Interviewer: The target is the bacterial phosphocarrier protein HPr.

Target sequence: MGRTKSSELEIVNPLGLHARAAAKLVGLANKYESEVWIGKDGQEVNGKSILGVLMLACGQGSRISLRVEGKDADKAHGALADLVGAGFGEI

Starting nanobody, numbered sequentially along the chain: QVKLQQSGGGLVQPGGSLRLSCAASESILGFLLMGWYRQAPGNQRELVATITSDGTTNYADSVKGRFTISRDNAKNTVYLQMNNLEPGDTAVYYCNLRLKENDDSRRIYWGQGTQVTVSS

The predicted pose of the binder on its target:
């Protein structure tokens, strides 16, 4: 089996995880073989599913968890965490 | 809805052992993933170990070979056996269980945490 990486991240861009940001997240997540799970408020959703990600309704300042599991988990987690930290290019 | 009762922490010397327990108020047979996380003061909560419903385990690099996650389905309990403890293992330890809601979402239940302190 692959490795599991998990961290907590903060949404920093003013509009949060809205449709454009969610699309960037999902698009990046789909470039990796690892499973990607994004969590908030006692729920986690498939980071490769745009509908799942949009349903989280994360605004600026929200704390989310990022759990990545698979052979390329380190690369995937790093790339996704960087995207979130950069505010999806909206800051 | 599902409640998790943790126990088994405490103060221990370096090189010592502890076993953490996490008892669920409902059967754990329906959960996809069970895990342990830890959080030291001022740090993010970090993954320690997970076990899937089919028994596949995963461990953080920092604990491999020293910690073992397991479960007892009859007692609805998940365990973390921690051996050869180091001061860097000092943290509040949290268990969680993840219930499948559908193909794209999971519900997460957390225990309340238990303190583990490793001091020389």
């Amino acid at each position: 089996m692959g490795r599991t990486k998990s961290s907590e991240l903060e949404i920093v861009n003013p509009l949060g995880l809205h449709a454009r940001a969610a699309a960037k997240l999902v698009g990046l997540a789909n470039k990796y073989e690892s499973e990607v799970w994004i969590g908030k408020d006692g729920q986690e959703v498939n980071g490769k599913s745009i509908l799942g990600v949009l349903m989280l309704a994360c605004g600026q300042g929200s704390r989310i968890s990022l759990r990545v599991e698979g052979k390329d988990a380190d690369k995937a987690h790093g790339a996704l965490a960087d995207l979130v930290g950069a505010g999806f290019g909206e800051i | 809805q599902v409640k998790l009762q943790q126990s088994g922490g405490g103060l221990v010397q370096p090189g010592g052992s502890l076993r953490l327990s996490c008892a669920a108020s409902e059967s754990i047979l329906g959960f996809l993933l069970m895990g342990w996380y830890r959080q030291a003061p001022g740090n993010q909560r970090e993954l320690v170990a997970t076990i899937t419903s089919d028994g596949t385990t995963n461990y953080a690099d920092s604990v491999k070979g020293r910690f073992t996650i397991s479960r007892d389905n009859a007692k609805n309990t998940v365990y973390l056996q921690m051996n050869n403890l180091e001061p860097g293992d000092t943290a509040v330890y949290y268990c969680n269980l993840r219930l499948k809601e559908n193909d794209d979402s999971r519900r997460i239940y957390w225990g309340q945490g238990t303190q583990v302190t490793v001091s020389s």

Designer: Every structure and ranking here comes from prediction, and none reflects a measured affinity.

Interviewer: The first mutant combines D104->I and R107->T in CDR3. D104 hydrogen-bonds to and packs against target N46 and S49, while R107 grazes target D41 and G42. How does it fare?

Designer: It ranks lower than the starting design, with no reliable pose. Isoleucine cannot make side-chain hydrogen bonds, which may matter, but either mutation could be responsible.

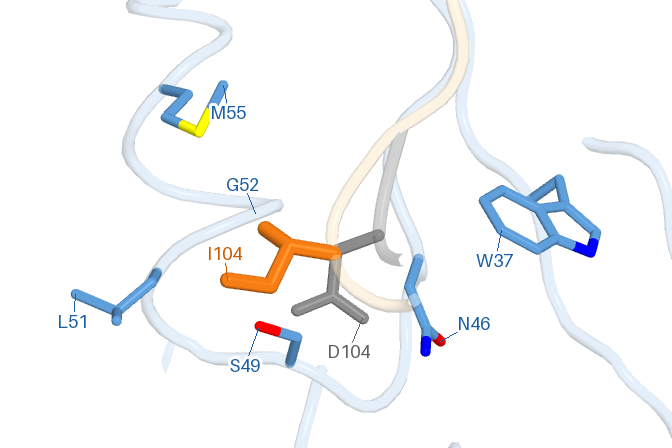
D104->I near target N46 and S49, with the old side chain gray, the new one orange and target residues blue. Each close-up shows one of several predicted models, with close polar atoms joined by dashes; the description keeps to bonds found in a majority of the models.

Interviewer: What about R98->W with D104->L? R98, also in CDR3, forms a salt bridge with target E44 and lies against target R67.

Designer: That ranks far lower, and the binder's placement is uncertain. A charge pair and a polar side chain go together, so I cannot divide the blame.

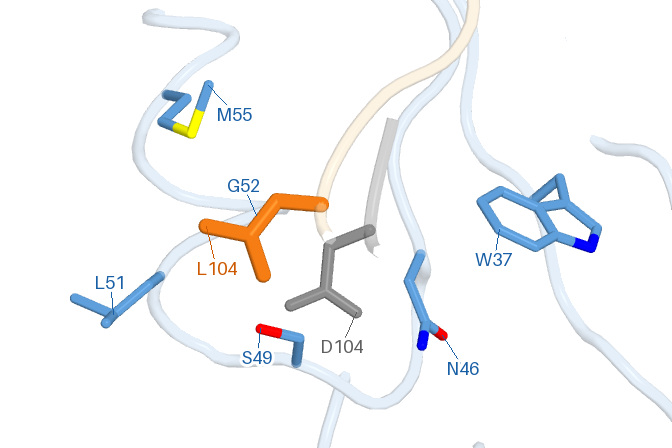
D104->L near target N46 and S49.

Interviewer: Now D104->L comes with R106->A. R106, in CDR3, rests on target W37 and E44 and pairs its backbone with E44.

Designer: The mutant ranks lower, without a dependable pose. Alanine cannot cover the tryptophan as arginine does, though the leucine may also contribute.

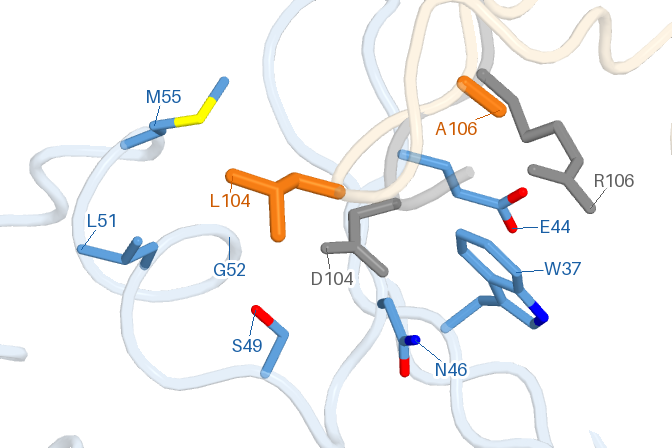
D104->L and R106->A with target W37, E44, N46 and S49.

Interviewer: And R98->N alone, at the salt bridge to target E44?

Designer: It ranks lower too, and no clear arrangement emerges. Asparagine is short and neutral, so it probably cannot replace that charge pair.

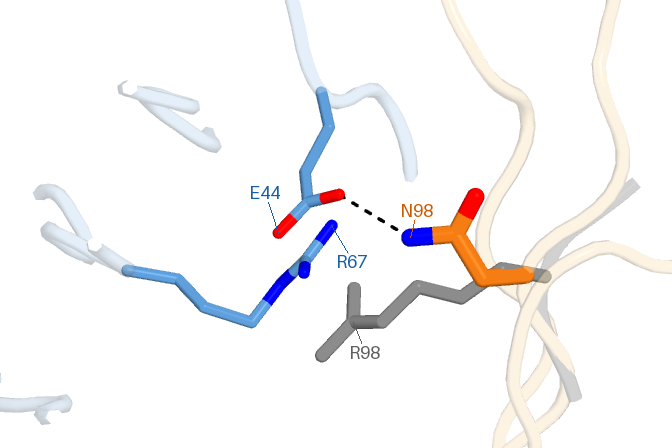
R98->N beside target E44 and R67.

Interviewer: What does R107->N do, where the arginine only brushes target D41 and G42?

Designer: The design ranks far lower and has no trustworthy pose. Such light contact hardly explains that. The arginine might support the loop's shape or complement nearby acidic residues.

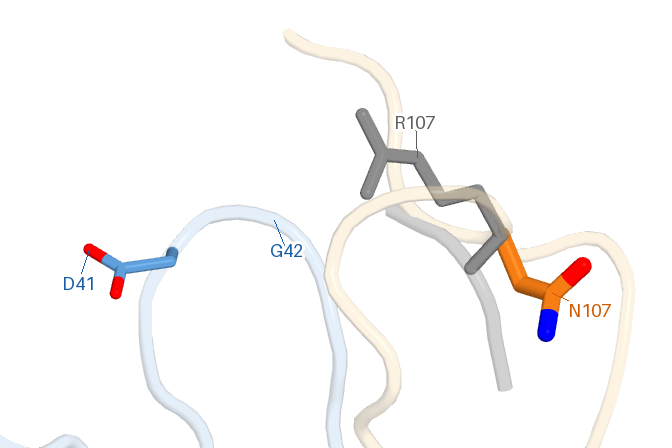
R107->N overlaid on the incumbent's pose, near target D41 and G42.

Interviewer: R106->V changes the residue lying on target W37 and E44. What happens?

Designer: This ranks far lower, with the complex left uncertain. Valine keeps the backbone groups, so I infer that the side chain matters. Arginine's length and flat, charged tip suit an aromatic ring beside an acid.

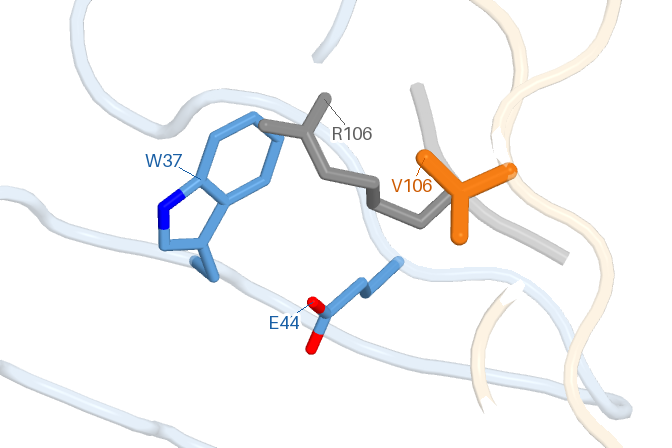
R106->V overlaid on the incumbent's pose, near target W37 and E44.

Interviewer: How about R98->Q, again facing target E44 and R67?

Designer: Glutamine ranks lower and gives no convincing pose. It reaches farther than asparagine but is still neutral, which points toward a need for the positive charge.

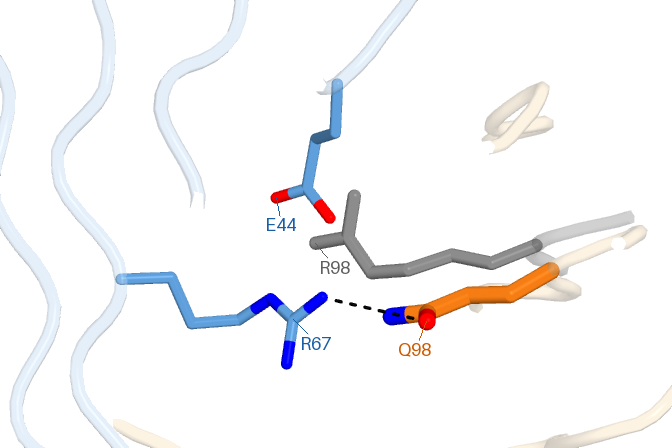
R98->Q beside target E44 and R67.

Interviewer: In CDR1, L33 makes marginal contact with target R67. What comes of L33->D?

Designer: It ranks higher and becomes the incumbent. The contacts do not explain why: D33 sits near the like-charged target E69, and binder R98 stops packing on target E44. Long-range attraction to target R67 is only a guess.

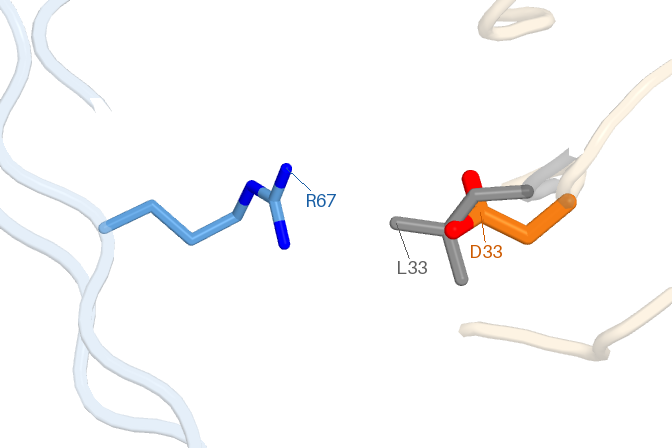
L33->D near target R67.

Interviewer: On that background come E101->N and R106->S. E101, in CDR3, hydrogen-bonds to target Q43. R106 still lies on target W37 and E44, now close to target R67 as well.

Designer: The pair ranks far lower, with no well-defined pose. Shortening R106 fits the valine result, but the part played by E101 is not isolated.

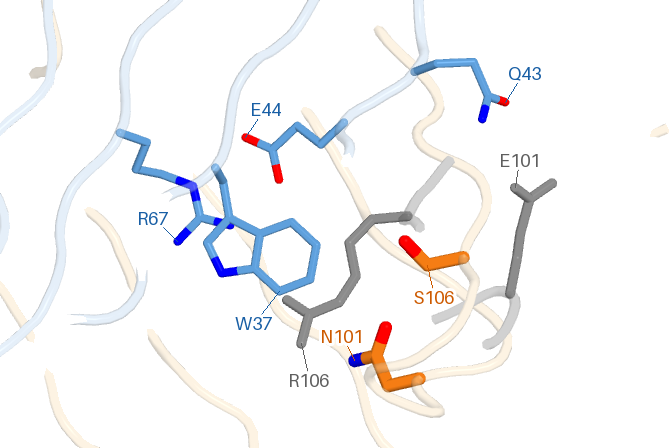
R106->S and E101->N overlaid on the incumbent's pose, with target W37, Q43, E44 and R67.

Interviewer: Next is Y59->S with D104->N. Y59, in CDR2, has no persistent target contact, and D104 engages target N46 and S49.

Designer: This mutant ranks higher, so both mutations carry forward. N104 keeps the backbone and side-chain hydrogen bonds to target N46 and still packs on target S49, though without hydrogen-bonding to it. S59 has no lasting contact, and binder S105 gains a hydrogen bond to target Q43. Position 104 apparently needs no charge, but neither mutation can take sole credit.

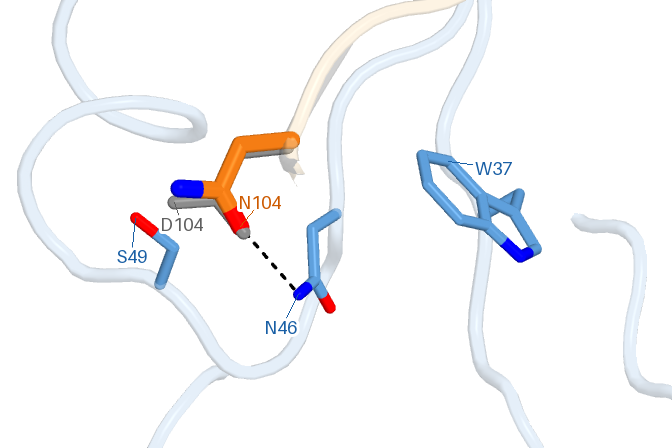
D104->N with target W37, N46 and S49.

Interviewer: What about S105->T, at that CDR3 hydrogen bond to target Q43?

Designer: It ranks about level, and the incumbent stays. T105 only skims target W37, Q43, E44 and M55, while binder I108 gains packing on Q43. That packing may offset the missing hydrogen bond.

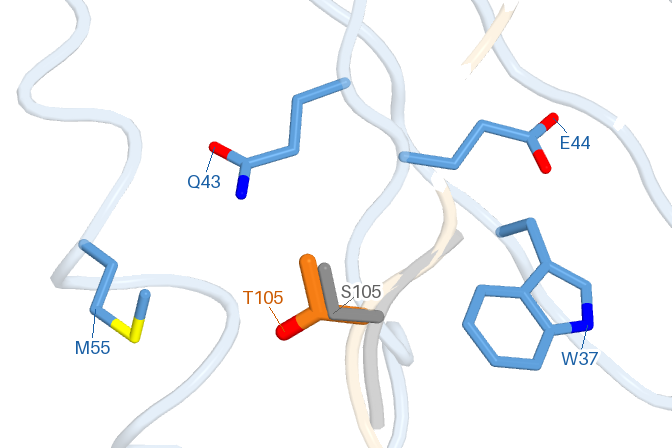
S105->T among target W37, Q43, E44 and M55.

Interviewer: R107 now lightly touches target D41, G42 and Q43. How does R107->Y do?

Designer: Tyrosine ranks far lower, and the pose becomes unreliable. Both a small and a large neutral residue have now cost rank here, suggesting a role for charge or loop shape that the contacts do not reveal.

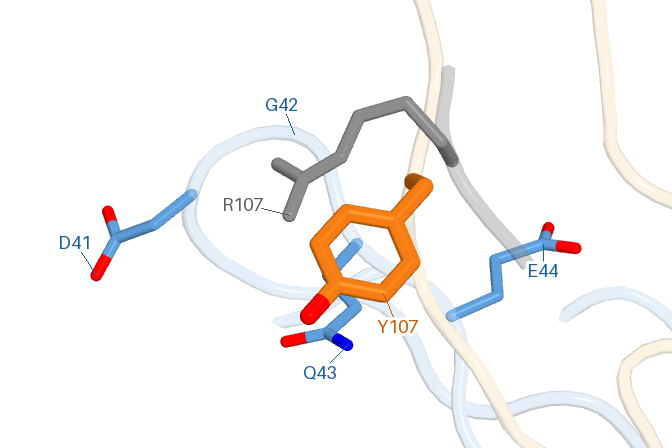
R107->Y overlaid on the incumbent's pose, near target D41, G42, Q43 and E44.

Interviewer: In CDR2, N58 hydrogen-bonds to target T4. What does N58->E bring?

Designer: A design that ranks higher and takes over as incumbent. E58 keeps a hydrogen bond to T4, adds bonds to the backbone of target R3 and T4, and packs on R3. The longer side chain probably lets its carboxylate reach the exposed backbone NH groups.

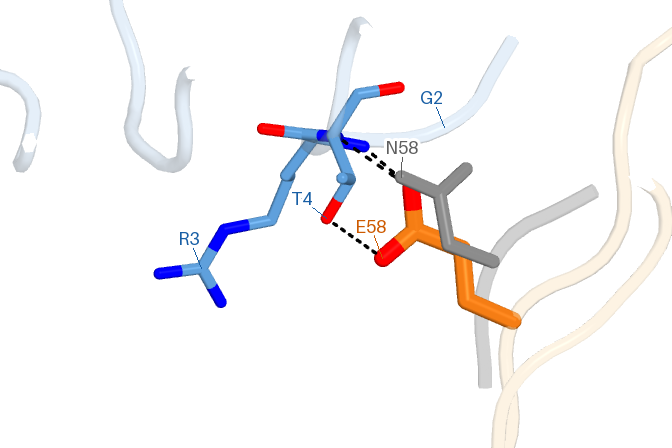
N58->E beside target G2, R3 and T4.

Interviewer: Now S105->T is paired with I108->L. S105 hydrogen-bonds to target Q43. I108, in CDR3, pairs its backbone with target G42 and packs along G42, Q43 and E44.

Designer: Together they rank far lower, with no credible placement. The threonine made little difference in an earlier background, so I suspect the leucine, though this pair cannot settle it.

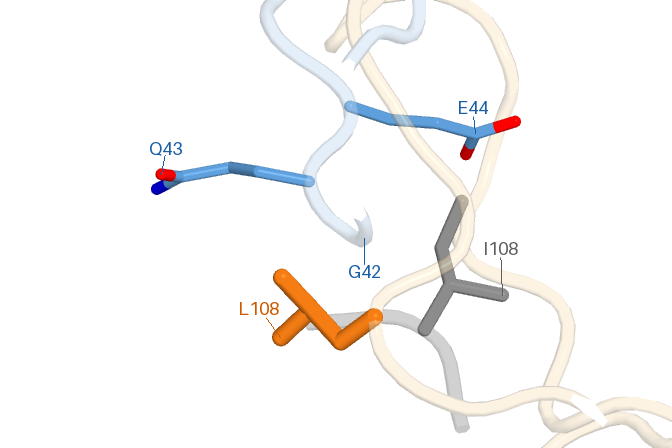
I108->L overlaid on the incumbent's pose, with target G42, Q43 and E44.

Interviewer: And N104->S, where the asparagine packs on target N46 and bonds to it through both backbone and side chain?

Designer: Serine ranks lower. The backbone pairing survives, but the side-chain bond and packing disappear. Polarity alone seems insufficient without the reach of asparagine or aspartate.

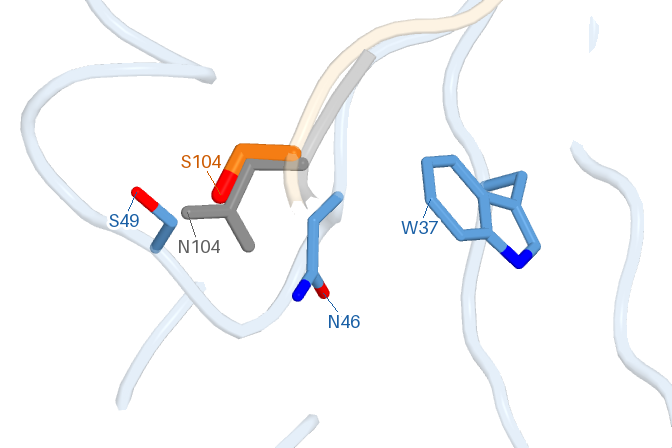
N104->S with target W37, N46 and S49.

Interviewer: What happens with E58->Y, where the glutamate holds target R3 and T4?

Designer: That mutant ranks lower. Y58 makes no sustained target contact, and binder framework residue R45 loses a salt bridge to target E8. A bulky ring is probably a poor substitute for a compact hydrogen-bond acceptor here.

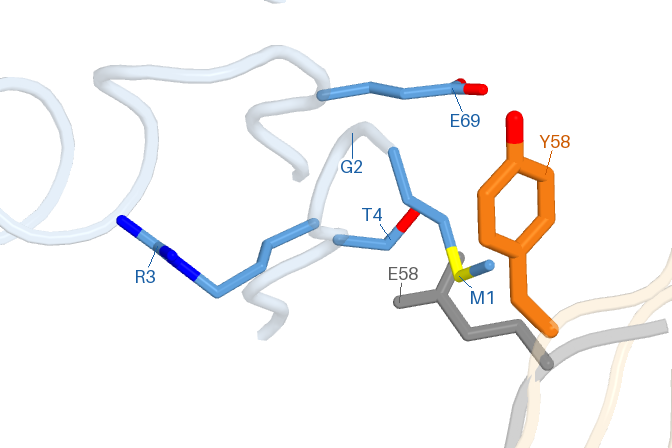
E58->Y near target M1, G2, R3, T4 and E69.

Interviewer: Take I108->L by itself, against target G42, Q43 and E44.

Designer: It ranks far lower and lacks a reliable pose, so leucine alone is enough to cause a large drop. The two residues are isomers, which implicates shape. Isoleucine branches next to the backbone, and that may favor the extended conformation that pairs with target G42.

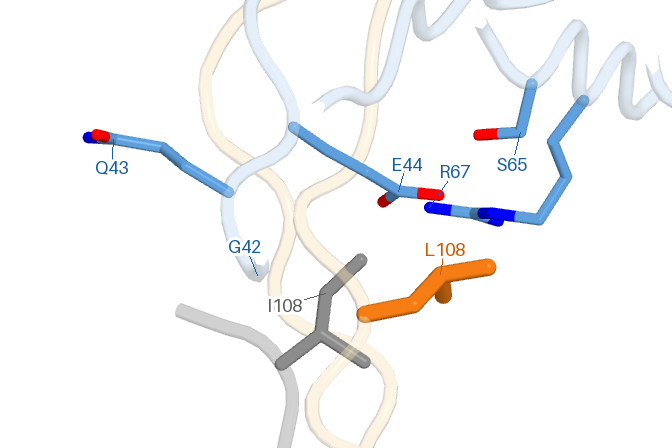
I108->L overlaid on the incumbent's pose, near target G42, Q43, E44, S65 and R67.

Interviewer: R98 packs on target E44 and R67 in this incumbent and keeps its salt bridge to E44. What about R98->D?

Designer: Reversing the charge ranks far lower, leaving the placement in doubt. Aspartate might suit target R67, but it would repel E44. Along with the neutral replacements, this suggests that the E44 pairing matters more.

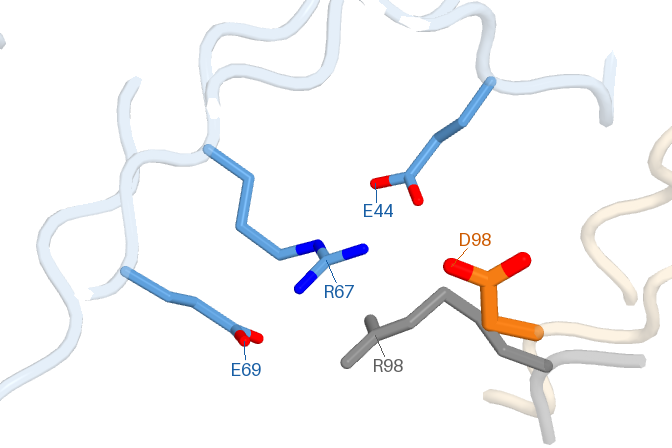
R98->D overlaid on the incumbent's pose, near target E44, R67 and E69.

Interviewer: And S59->R with I108->A? S59 has no stable contact, while I108 lines target G42, Q43 and E44.

Designer: They rank far lower, with no dependable complex. Alanine removes the branching and most of the packing surface, consistent with the leucine result, but the arginine's effect is not separated.

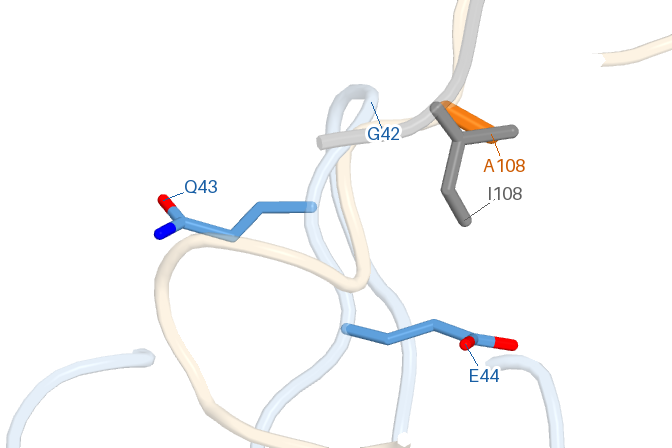
I108->A overlaid on the incumbent's pose, with target G42, Q43 and E44.

Interviewer: Which design comes out best overall?

Designer: The one carrying L33->D, N58->E, Y59->S and D104->N. It ranks far higher than the start, and its interface is predicted with confidence.

Final sequence: QVKLQQSGGGLVQPGGSLRLSCAASESILGFLDMGWYRQAPGNQRELVATITSDGTTESADSVKGRFTISRDNAKNTVYLQMNNLEPGDTAVYYCNLRLKENDNSRRIYWGQGTQVTVSS

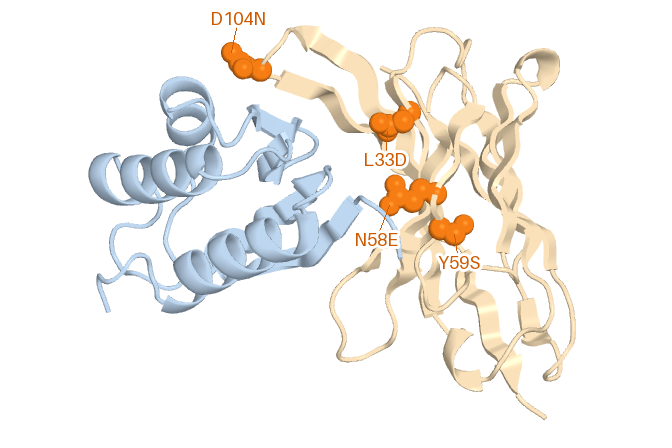
The whole final complex, with the target pale blue, the binder pale orange and side chains that differ from the start as orange spheres.

Interviewer: What does this target want from a binder?

Designer: The predictions favor a CDR3 running along target G42 to N46, with backbone pairing from binder positions 104, 106 and 108. They prefer arginine at 98 for target E44, arginine at 106 across target W37, and isoleucine at 108. At 104 they favor a polar side chain long enough to engage target N46. Binder E101 and S105 hydrogen-bond to target Q43, although 105 tolerates threonine.

A second patch meets the start of the target chain. There, glutamate at binder position 58 is favored for target R3 and T4, while framework L47 packs on T4, and framework Q44 and R45 contact target E8. Aspartate at binder position 33 and arginine at 107 are also preferred, for reasons the contacts leave open.

The predictions argue against removing the positive charge at 98 or 107, shortening 104 or 106, and placing tyrosine at 58 or even leucine at 108. Hydrophobic residues at 104 also look unfavorable, though they appear only alongside other mutations.